Researcher: How does a small helical binder grip a patch of strands and loops that mixes exposed rings, backbone polar groups and acidic side chains? That is the problem posed by this Nudix hydrolase domain-containing protein from the Terrabacteria group.

The target sequence is: MTVKEIRVISICVFRHDDSILVFHGFDSVKGTPFYRPLGGAVEFGETTREAIEREIREELGLEADDLKLLGTLENIFLYEGEPGHEIVFVYDGRFKDDSVYRMESLTVCEDNGVTMKATWRNLDSFDDYHRLVPEELMSLLRDNG

The starting minibinder is: GKRKLTPEERKRLKKMKIALRQAVYMKTEDVEIAAIFRPFIDAAEDEEELIELAKAIFAFLNQ

Structure prediction before any mutation:
């Protein structure tokens, strides 16, 4: 990435029992995996809540419901050796379709035909080697019970 | 010796290396296996070498 910018990101923490729905990623420069909730960049003209609704519909074909803003985080990081800087709006929410809570994973479809997998992971499974990102997300979740 | 890559070719090779390193991890979900293959991936000098390496790696991983 040749242009440094601060991006506004909206993510939603979907909970099921003691687990949350996360993408499984890998930073090949660091040689370490990471996990993050679903979401994406806020587009011009939409609210941070609307961004969640749009992203979930576009990527999963599903509807998010009961969205509640939990807080905001500043995410300053390195990924694949490149700096990133995001202001992250963190939502709690649920899927309108209850059947997703019985699935082990969900397939995420991108415009270019690339598919990815999101899985339910127990909050206790995250540690220094199995990192939940953004880095301060776990603290925010514990503060909001 | 091999010819020098253009700037565009170097950028594409770098992106391809990242993609291959990630694909090896995602196939195995094993950081030690990813680490074993990383130096071979990084050592590839052009796209043709990297493509042939990718074929060999996934032939191995799919057995």
């Amino acid at each position: 990435m040749t242009v440094k910018e601060i991006r506004v990101i909206s993510i939603c923490v979907f909970r099921h029992d003691d687990s949350i729905l996360v993408f499984h990623g890998f930073d090949s420069v660091k040689g370490t995996p990471f996990y993050r909730p679903l979401g994406g960049a806020v587009e011009f003209g939409e609210t941070t809540r609307e961004a969640i609704e749009r992203e979930i519909r576009e990527e999963l074909g599903l509807e998010a419901d009961d969205l509640k803003l939990l807080g905001t985080l500043e995410n300053i990081f390195l990924y694949e050796g490149e700096p990133g800087h995001e202001i992250v709006f963190v939502y709690d929410g649920r899927f309108k379709d209850d059947s997703v809570y019985r699935m082990e994973s969900l397939t995420v479809c991108e415009d270019n035909g690339v598919t990815m997998k999101a899985t339910w992971r127990n909050l206790d499974s995250f540690d220094d080697y199995h990192r939940l990102v953004p880095e301060e997300l776990m603290s925010l979740l514990r503060d909001n019970g | 010796g091999k010819r020098k890559l253009t700037p565009e070719e170097r950028k594409r090779l770098k992106k391809m290396k990242i993609a291959l390193r990630q694909a090896v991890y995602m196939k195995t979900e094993d950081v030690e296996i990813a680490a074993i293959f990383r130096p071979f991936i990084d050592a590839a000098e052009d796209e043709e070498e990297l493509i042939e390496l990718a074929k060999a790696i996934f032939a191995f991983l799919n057995q």

Modeller: Structures and mutation effects here are inferred from predictions, not measured. On the binder's first helix, Lys14 forms a salt bridge with target Glu82, Arg21 and Gln22 supply hydrogen bonds, and Tyr25 and Met26 cover the strand around target Phe26. Each candidate is compared with the parent, the best design so far.

Researcher: What does Met26Phe + Arg38Lys do?

Modeller: Computed binding goes up sharply, and this becomes the parent. Binder Phe26 keeps methionine's contacts with target Gly25 and Phe26 and adds target His24. On the second helix, Lys38 still touches target Val29 but lacks arginine's backbone hydrogen bonds. A flat ring may cover this aromatic strand better, though neither mutation is isolated.

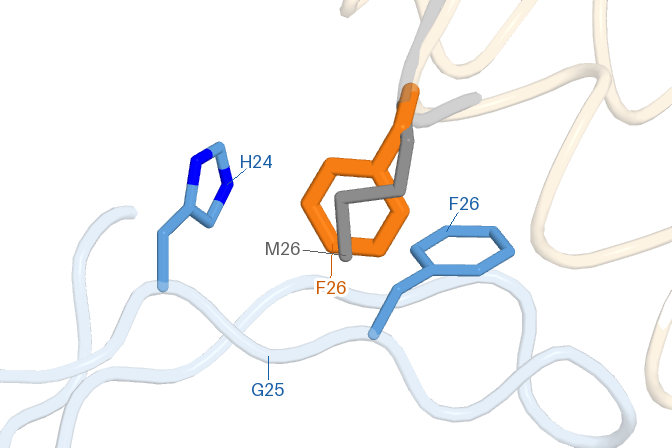
Met26Phe beside target His24, Gly25 and Phe26, with the old side chain gray, the new one orange and target residues blue. Dashes in these pictures mark polar contacts in a single prediction; the text counts only contacts that most of the models share.

Researcher: And Tyr25Ala + Phe26Tyr + Ala34Leu?

Modeller: Computed binding drops steeply, with no reliable placement of the binder. Alanine removes the ring that lies against target His24 and Phe26, along with its hydrogen bond to that histidine. That loss could matter, but so could the other mutations.

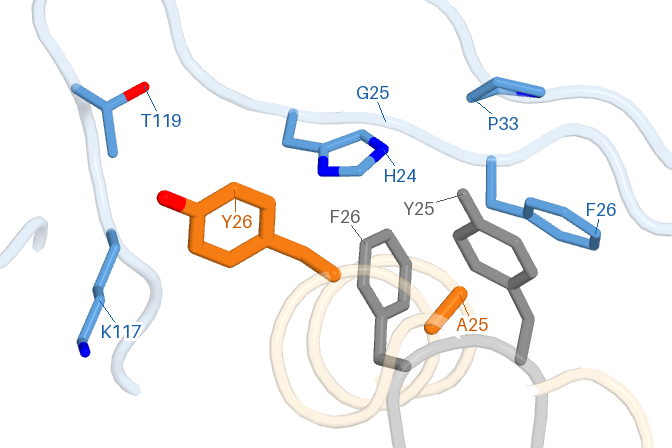
Phe26Tyr and Tyr25Ala near target His24, Gly25, Phe26 and Pro33.

Researcher: What about Ile18Arg + Gln22His + Phe26Gln?

Modeller: It sends computed binding far down, and the arrangement is uncertain. In the parent, Ile18 and Gln22 meet target Glu80, while binder Phe26 covers the strand. Trading that ring for an amide plausibly sacrifices nonpolar packing.

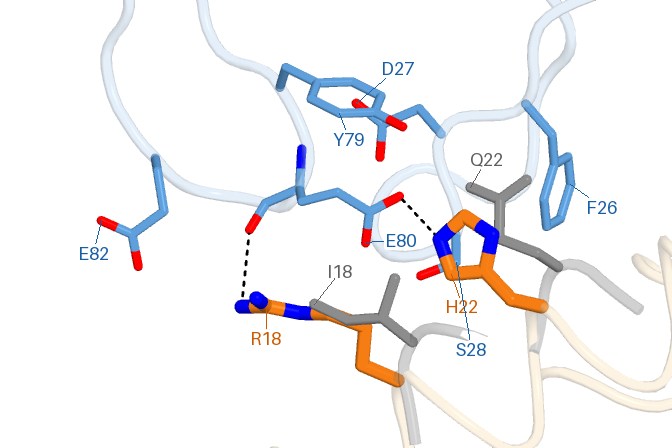
Gln22His and Ile18Arg near target Phe26, Tyr79 and Glu80.

Researcher: How does Gln22His + Ala56Glu fare?

Modeller: Computed binding holds level, so the parent stays. Like glutamine, His22 rests against target Phe26 and hydrogen-bonds to its backbone and to target Glu80. Histidine's nitrogens apparently stand in for the amide. Binder position 56, on the third helix, makes no lasting contact either way.

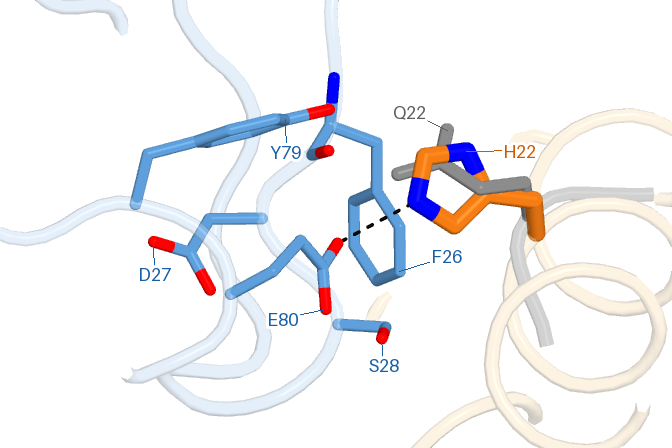
Gln22His beside target Phe26 and Glu80.

Researcher: What happens with Lys14Glu + Arg21Phe + Tyr25Phe?

Modeller: There is a large fall in computed binding, and no dependable pose. The mutations remove the positive partners of target Glu82 and Glu80, and the hydroxyl that bonds to target His24. Charge repulsion and lost hydrogen bonds may both contribute.

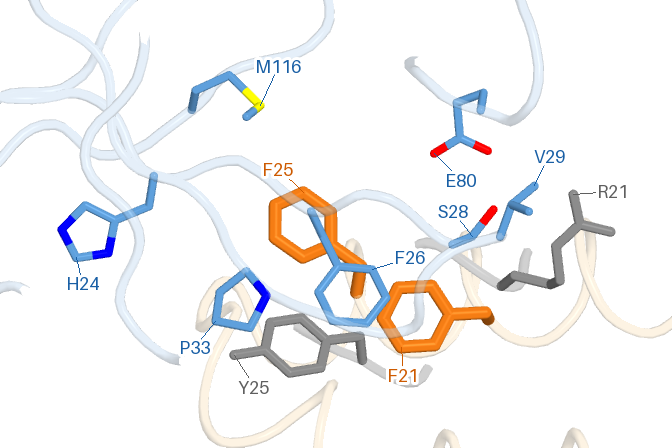
Arg21Phe and Tyr25Phe near target His24, Ser28 and Glu80.

Researcher: And Arg21Glu + Glu29Asp + Lys38Glu?

Modeller: Computed binding goes down, and the binder sits differently. Position 21 lets go of target Ser28 and Glu80, loop position 29 of target His24, and position 38 of target Val29. Swapping positive charges for negative ones probably suits this acidic site poorly.

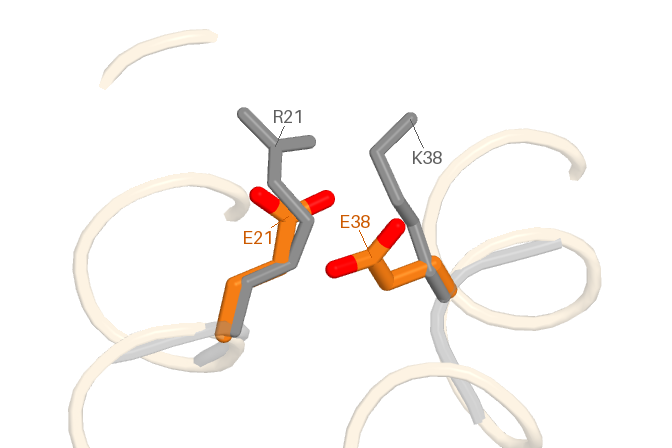
Arg21Glu and Lys38Glu, with the old binder laid onto the new pose and no target residue near enough to draw.

Researcher: What comes of Ile18His + Arg21Lys?

Modeller: Computed binding falls a long way. His18 only grazes the target, and Lys21 touches target Ser28 without arginine's hydrogen bond or its salt bridge to target Glu80. Binder Glu29 also leaves target His24. Charge alone may not replace arginine's longer, branched hydrogen-bonding tip.

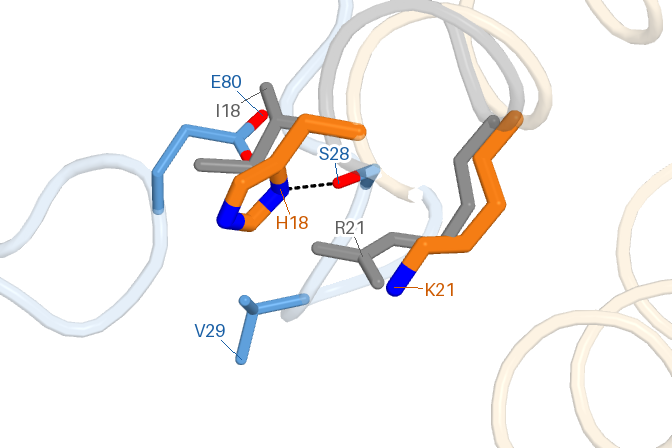
Arg21Lys and Ile18His beside target Ser28, Val29 and Glu80.

Researcher: How about Ala34Val + Ala56Glu?

Modeller: Computed binding is essentially unchanged, and the parent is kept. On the second helix, Val34 settles against target Phe26, which alanine only brushes, while Glu56 has no stable partner. The added packing brings no evident gain.

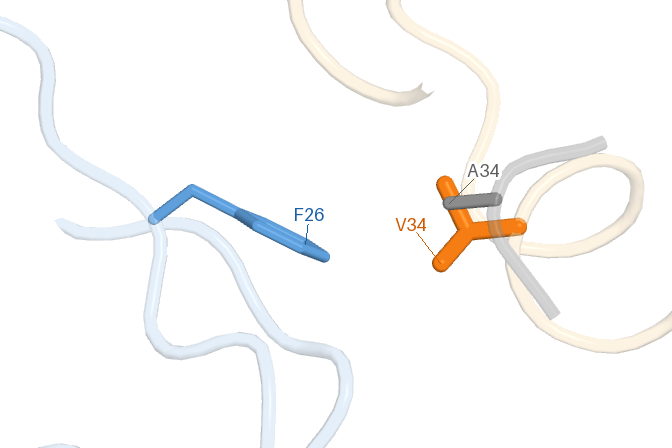
Ala34Val beside target Phe26.

Researcher: What of the candidate Arg21Asn + Gln22Glu + Tyr25Phe?

Modeller: Down goes computed binding, by a wide margin. The new residues still touch the target, but these positions lose their polar links to target Ser28, Glu80, His24 and the Phe26 backbone. Neighbouring contacts shift too, with binder Lys38 now bonding to target Ser28. Packing seems a poor substitute for the lost network.

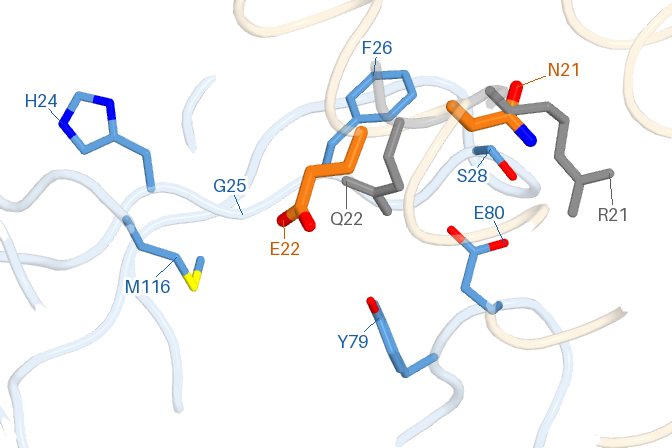
Gln22Glu and Arg21Asn near target Phe26, Ser28 and Glu80.

Researcher: And Gln22Phe + Val31Gln?

Modeller: Computed binding plunges, leaving no trustworthy pose. Phenylalanine cannot make Gln22's side-chain hydrogen bonds, and binder position 31 turns polar where valine meets target Pro33. Either could be responsible.

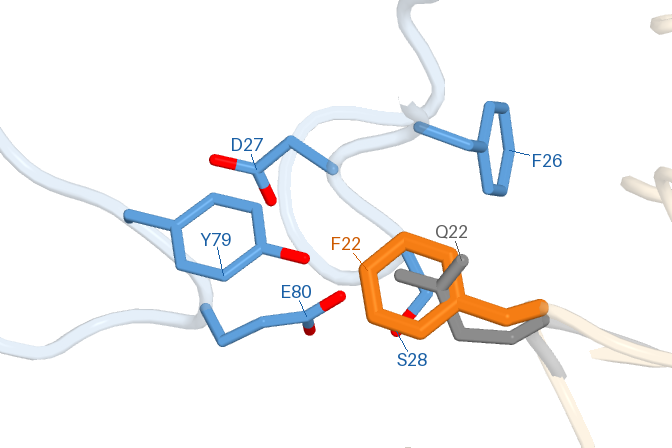
Gln22Phe laid onto the parent's pose, near target Phe26, Tyr79 and Glu80.

Researcher: What does Ile18Leu + Arg21Gln + Gln22Asn give?

Modeller: Much lower computed binding, without a settled placement. All three original residues contact target Glu80. Leucine changes the branching, glutamine drops the charge and asparagine shortens the amide's reach, so the fit there may be lost.

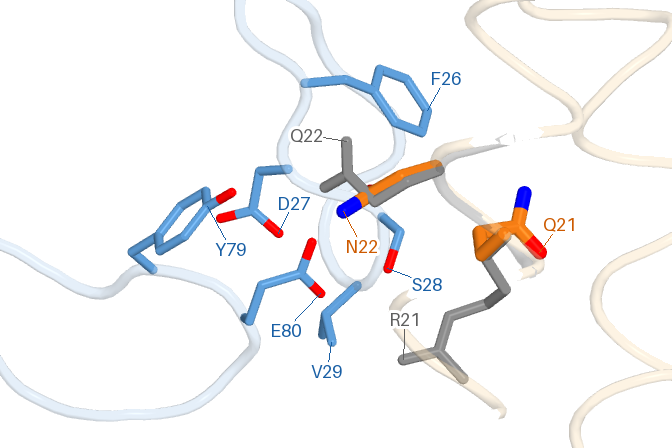
Gln22Asn and Arg21Gln laid onto the parent's pose, near target Phe26, Ser28 and Glu80.

Researcher: How does Arg21Ala + Ala34Arg compare?

Modeller: Computed binding goes down heavily. Ala21 loses the hydrogen bond to target Ser28 and the salt bridge to target Glu80, while Arg34 finds no steady partner. Packing on target His24 and Val29 also diminishes. An arginine placed here apparently cannot compensate.

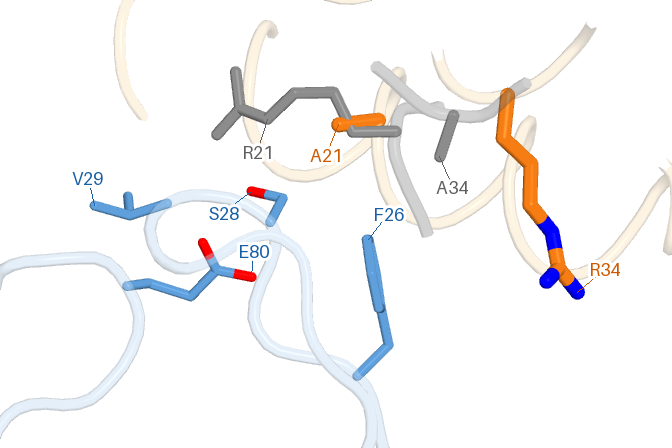
Arg21Ala and Ala34Arg near target Phe26, Ser28, Val29 and Glu80.

Researcher: And Phe26Glu + Ala34Asp?

Modeller: A steep decline in computed binding follows, and the pose is unresolved. Both positions face target Phe26 in the parent, and burying carboxylates against that ring would probably be costly.

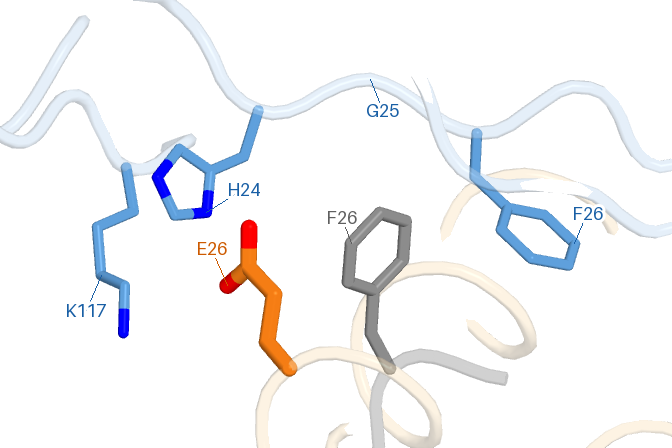
Phe26Glu beside target His24, Gly25 and Phe26.

Researcher: What about Lys15Gln + Gln22His + Ala34Tyr?

Modeller: Computed binding goes up, making this the new parent. Where alanine hardly reaches, Tyr34 lies against target Phe26, Ser28 and Gly31 and hydrogen-bonds to that serine's backbone. His22 keeps the packing on target Phe26 and the bond to target Glu80, but not the backbone bond. Binder position 15 remains without steady contact, and Ile18 leaves target Glu80. Tyrosine's reach is a plausible explanation, though no candidate isolates it.

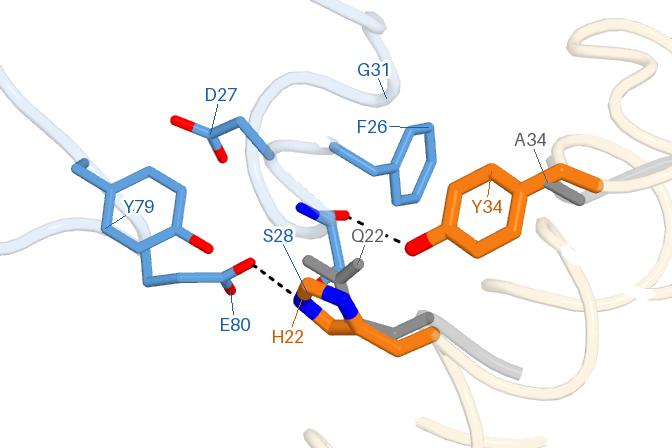
Gln22His and Ala34Tyr beside target Phe26, Ser28, Gly31 and Glu80.

Researcher: What does Glu29Ser + Tyr34Leu do to that parent?

Modeller: It lowers computed binding greatly. Ser29 loses contact with target His24, and Leu34 retains only target Phe26. Binder Arg21 and His22 gain bonds to the target backbone, but these seem unable to offset the shorter side chains.

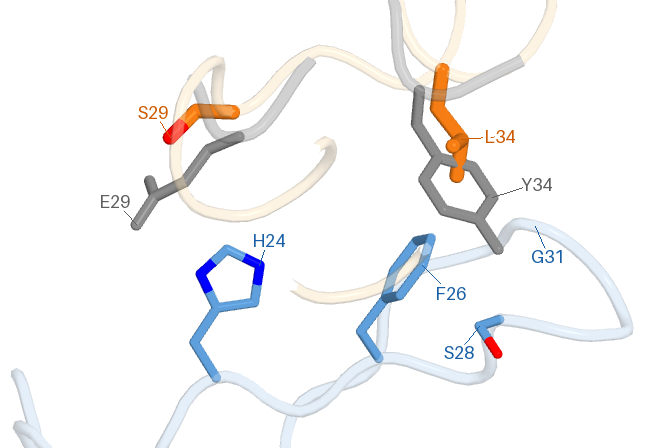
Tyr34Leu and Glu29Ser near target His24, Phe26, Ser28 and Gly31.

Researcher: And Tyr34Trp + Lys55Glu?

Modeller: Computed binding sinks far below the parent's, despite some new contacts elsewhere. Trp34 covers the same residues as tyrosine but lacks its bond to the target Ser28 backbone, suggesting that the hydroxyl matters. Binder position 55 has no steady contact before or after, yet its charge reversal could also contribute.

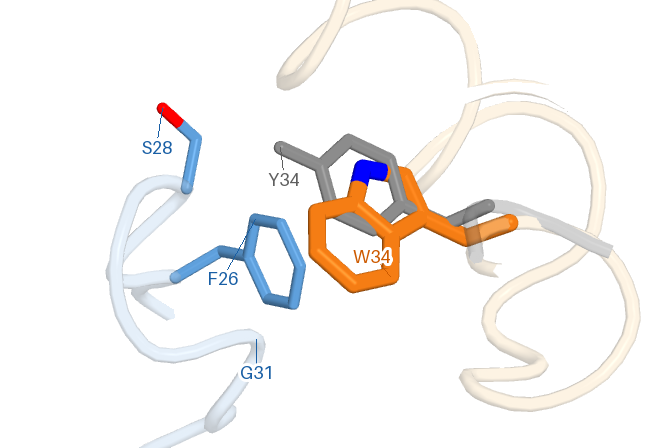
Tyr34Trp beside target Phe26, Ser28 and Gly31.

Researcher: How does Arg21Tyr + Tyr25His fare?

Modeller: Computed binding goes down sharply. His25 preserves the hydrogen bond to target His24, but Tyr21 touches target Ser28 without bonding to it. Binder Tyr34 also loses its packing on that serine, and Lys38 leaves target Val29. A looser hold on this loop may explain the drop.

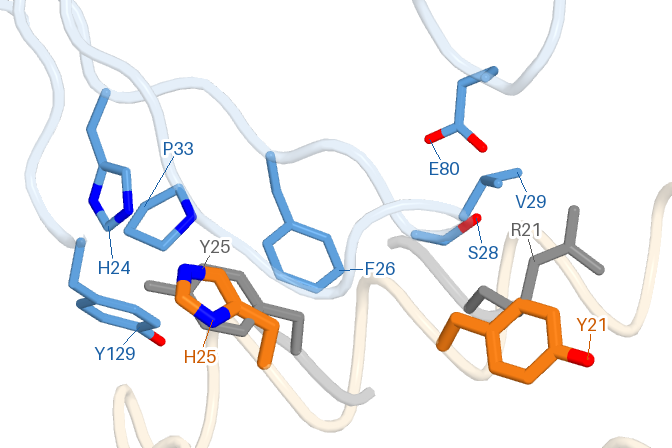
Tyr25His and Arg21Tyr near target His24, Phe26, Ser28 and Pro33.

Researcher: Which design is best overall?

Modeller: The one carrying Lys15Gln + Gln22His + Met26Phe + Ala34Tyr + Arg38Lys, with a confidently predicted interface and computed binding far above the start.

Its sequence is: GKRKLTPEERKRLKQMKIALRHAVYFKTEDVEIYAIFKPFIDAAEDEEELIELAKAIFAFLNQ

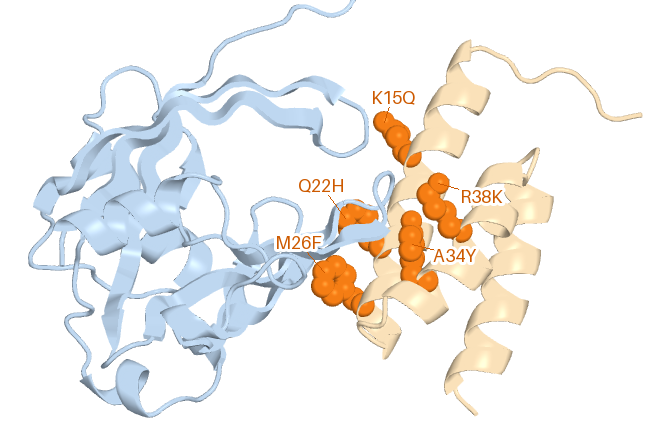
The final complex, with the target pale blue, the binder pale orange and side chains that differ from the start as orange spheres.

Researcher: So what does this target want from a binder?

Modeller: The predictions favor aromatic packing combined with well-placed hydrogen bonds. Binder Phe26 and Tyr25 cover the target strand from His24 to Phe26, and binder Tyr34 adds a ring that also bonds to the target Ser28 backbone. They favor arginine at binder position 21 for target Ser28, and glutamine or histidine at 22 for target Glu80. Around the edge, binder Lys14, Glu29, Val31 and Lys38 meet target Glu82, His24, Pro33 and Val29, respectively.

They disfavor new acids facing the target's glutamates or aromatic patch, replacing binder Arg21, and keeping a ring while discarding its hydrogen bond. Because the mutations come in groups, each single-position preference remains an inference.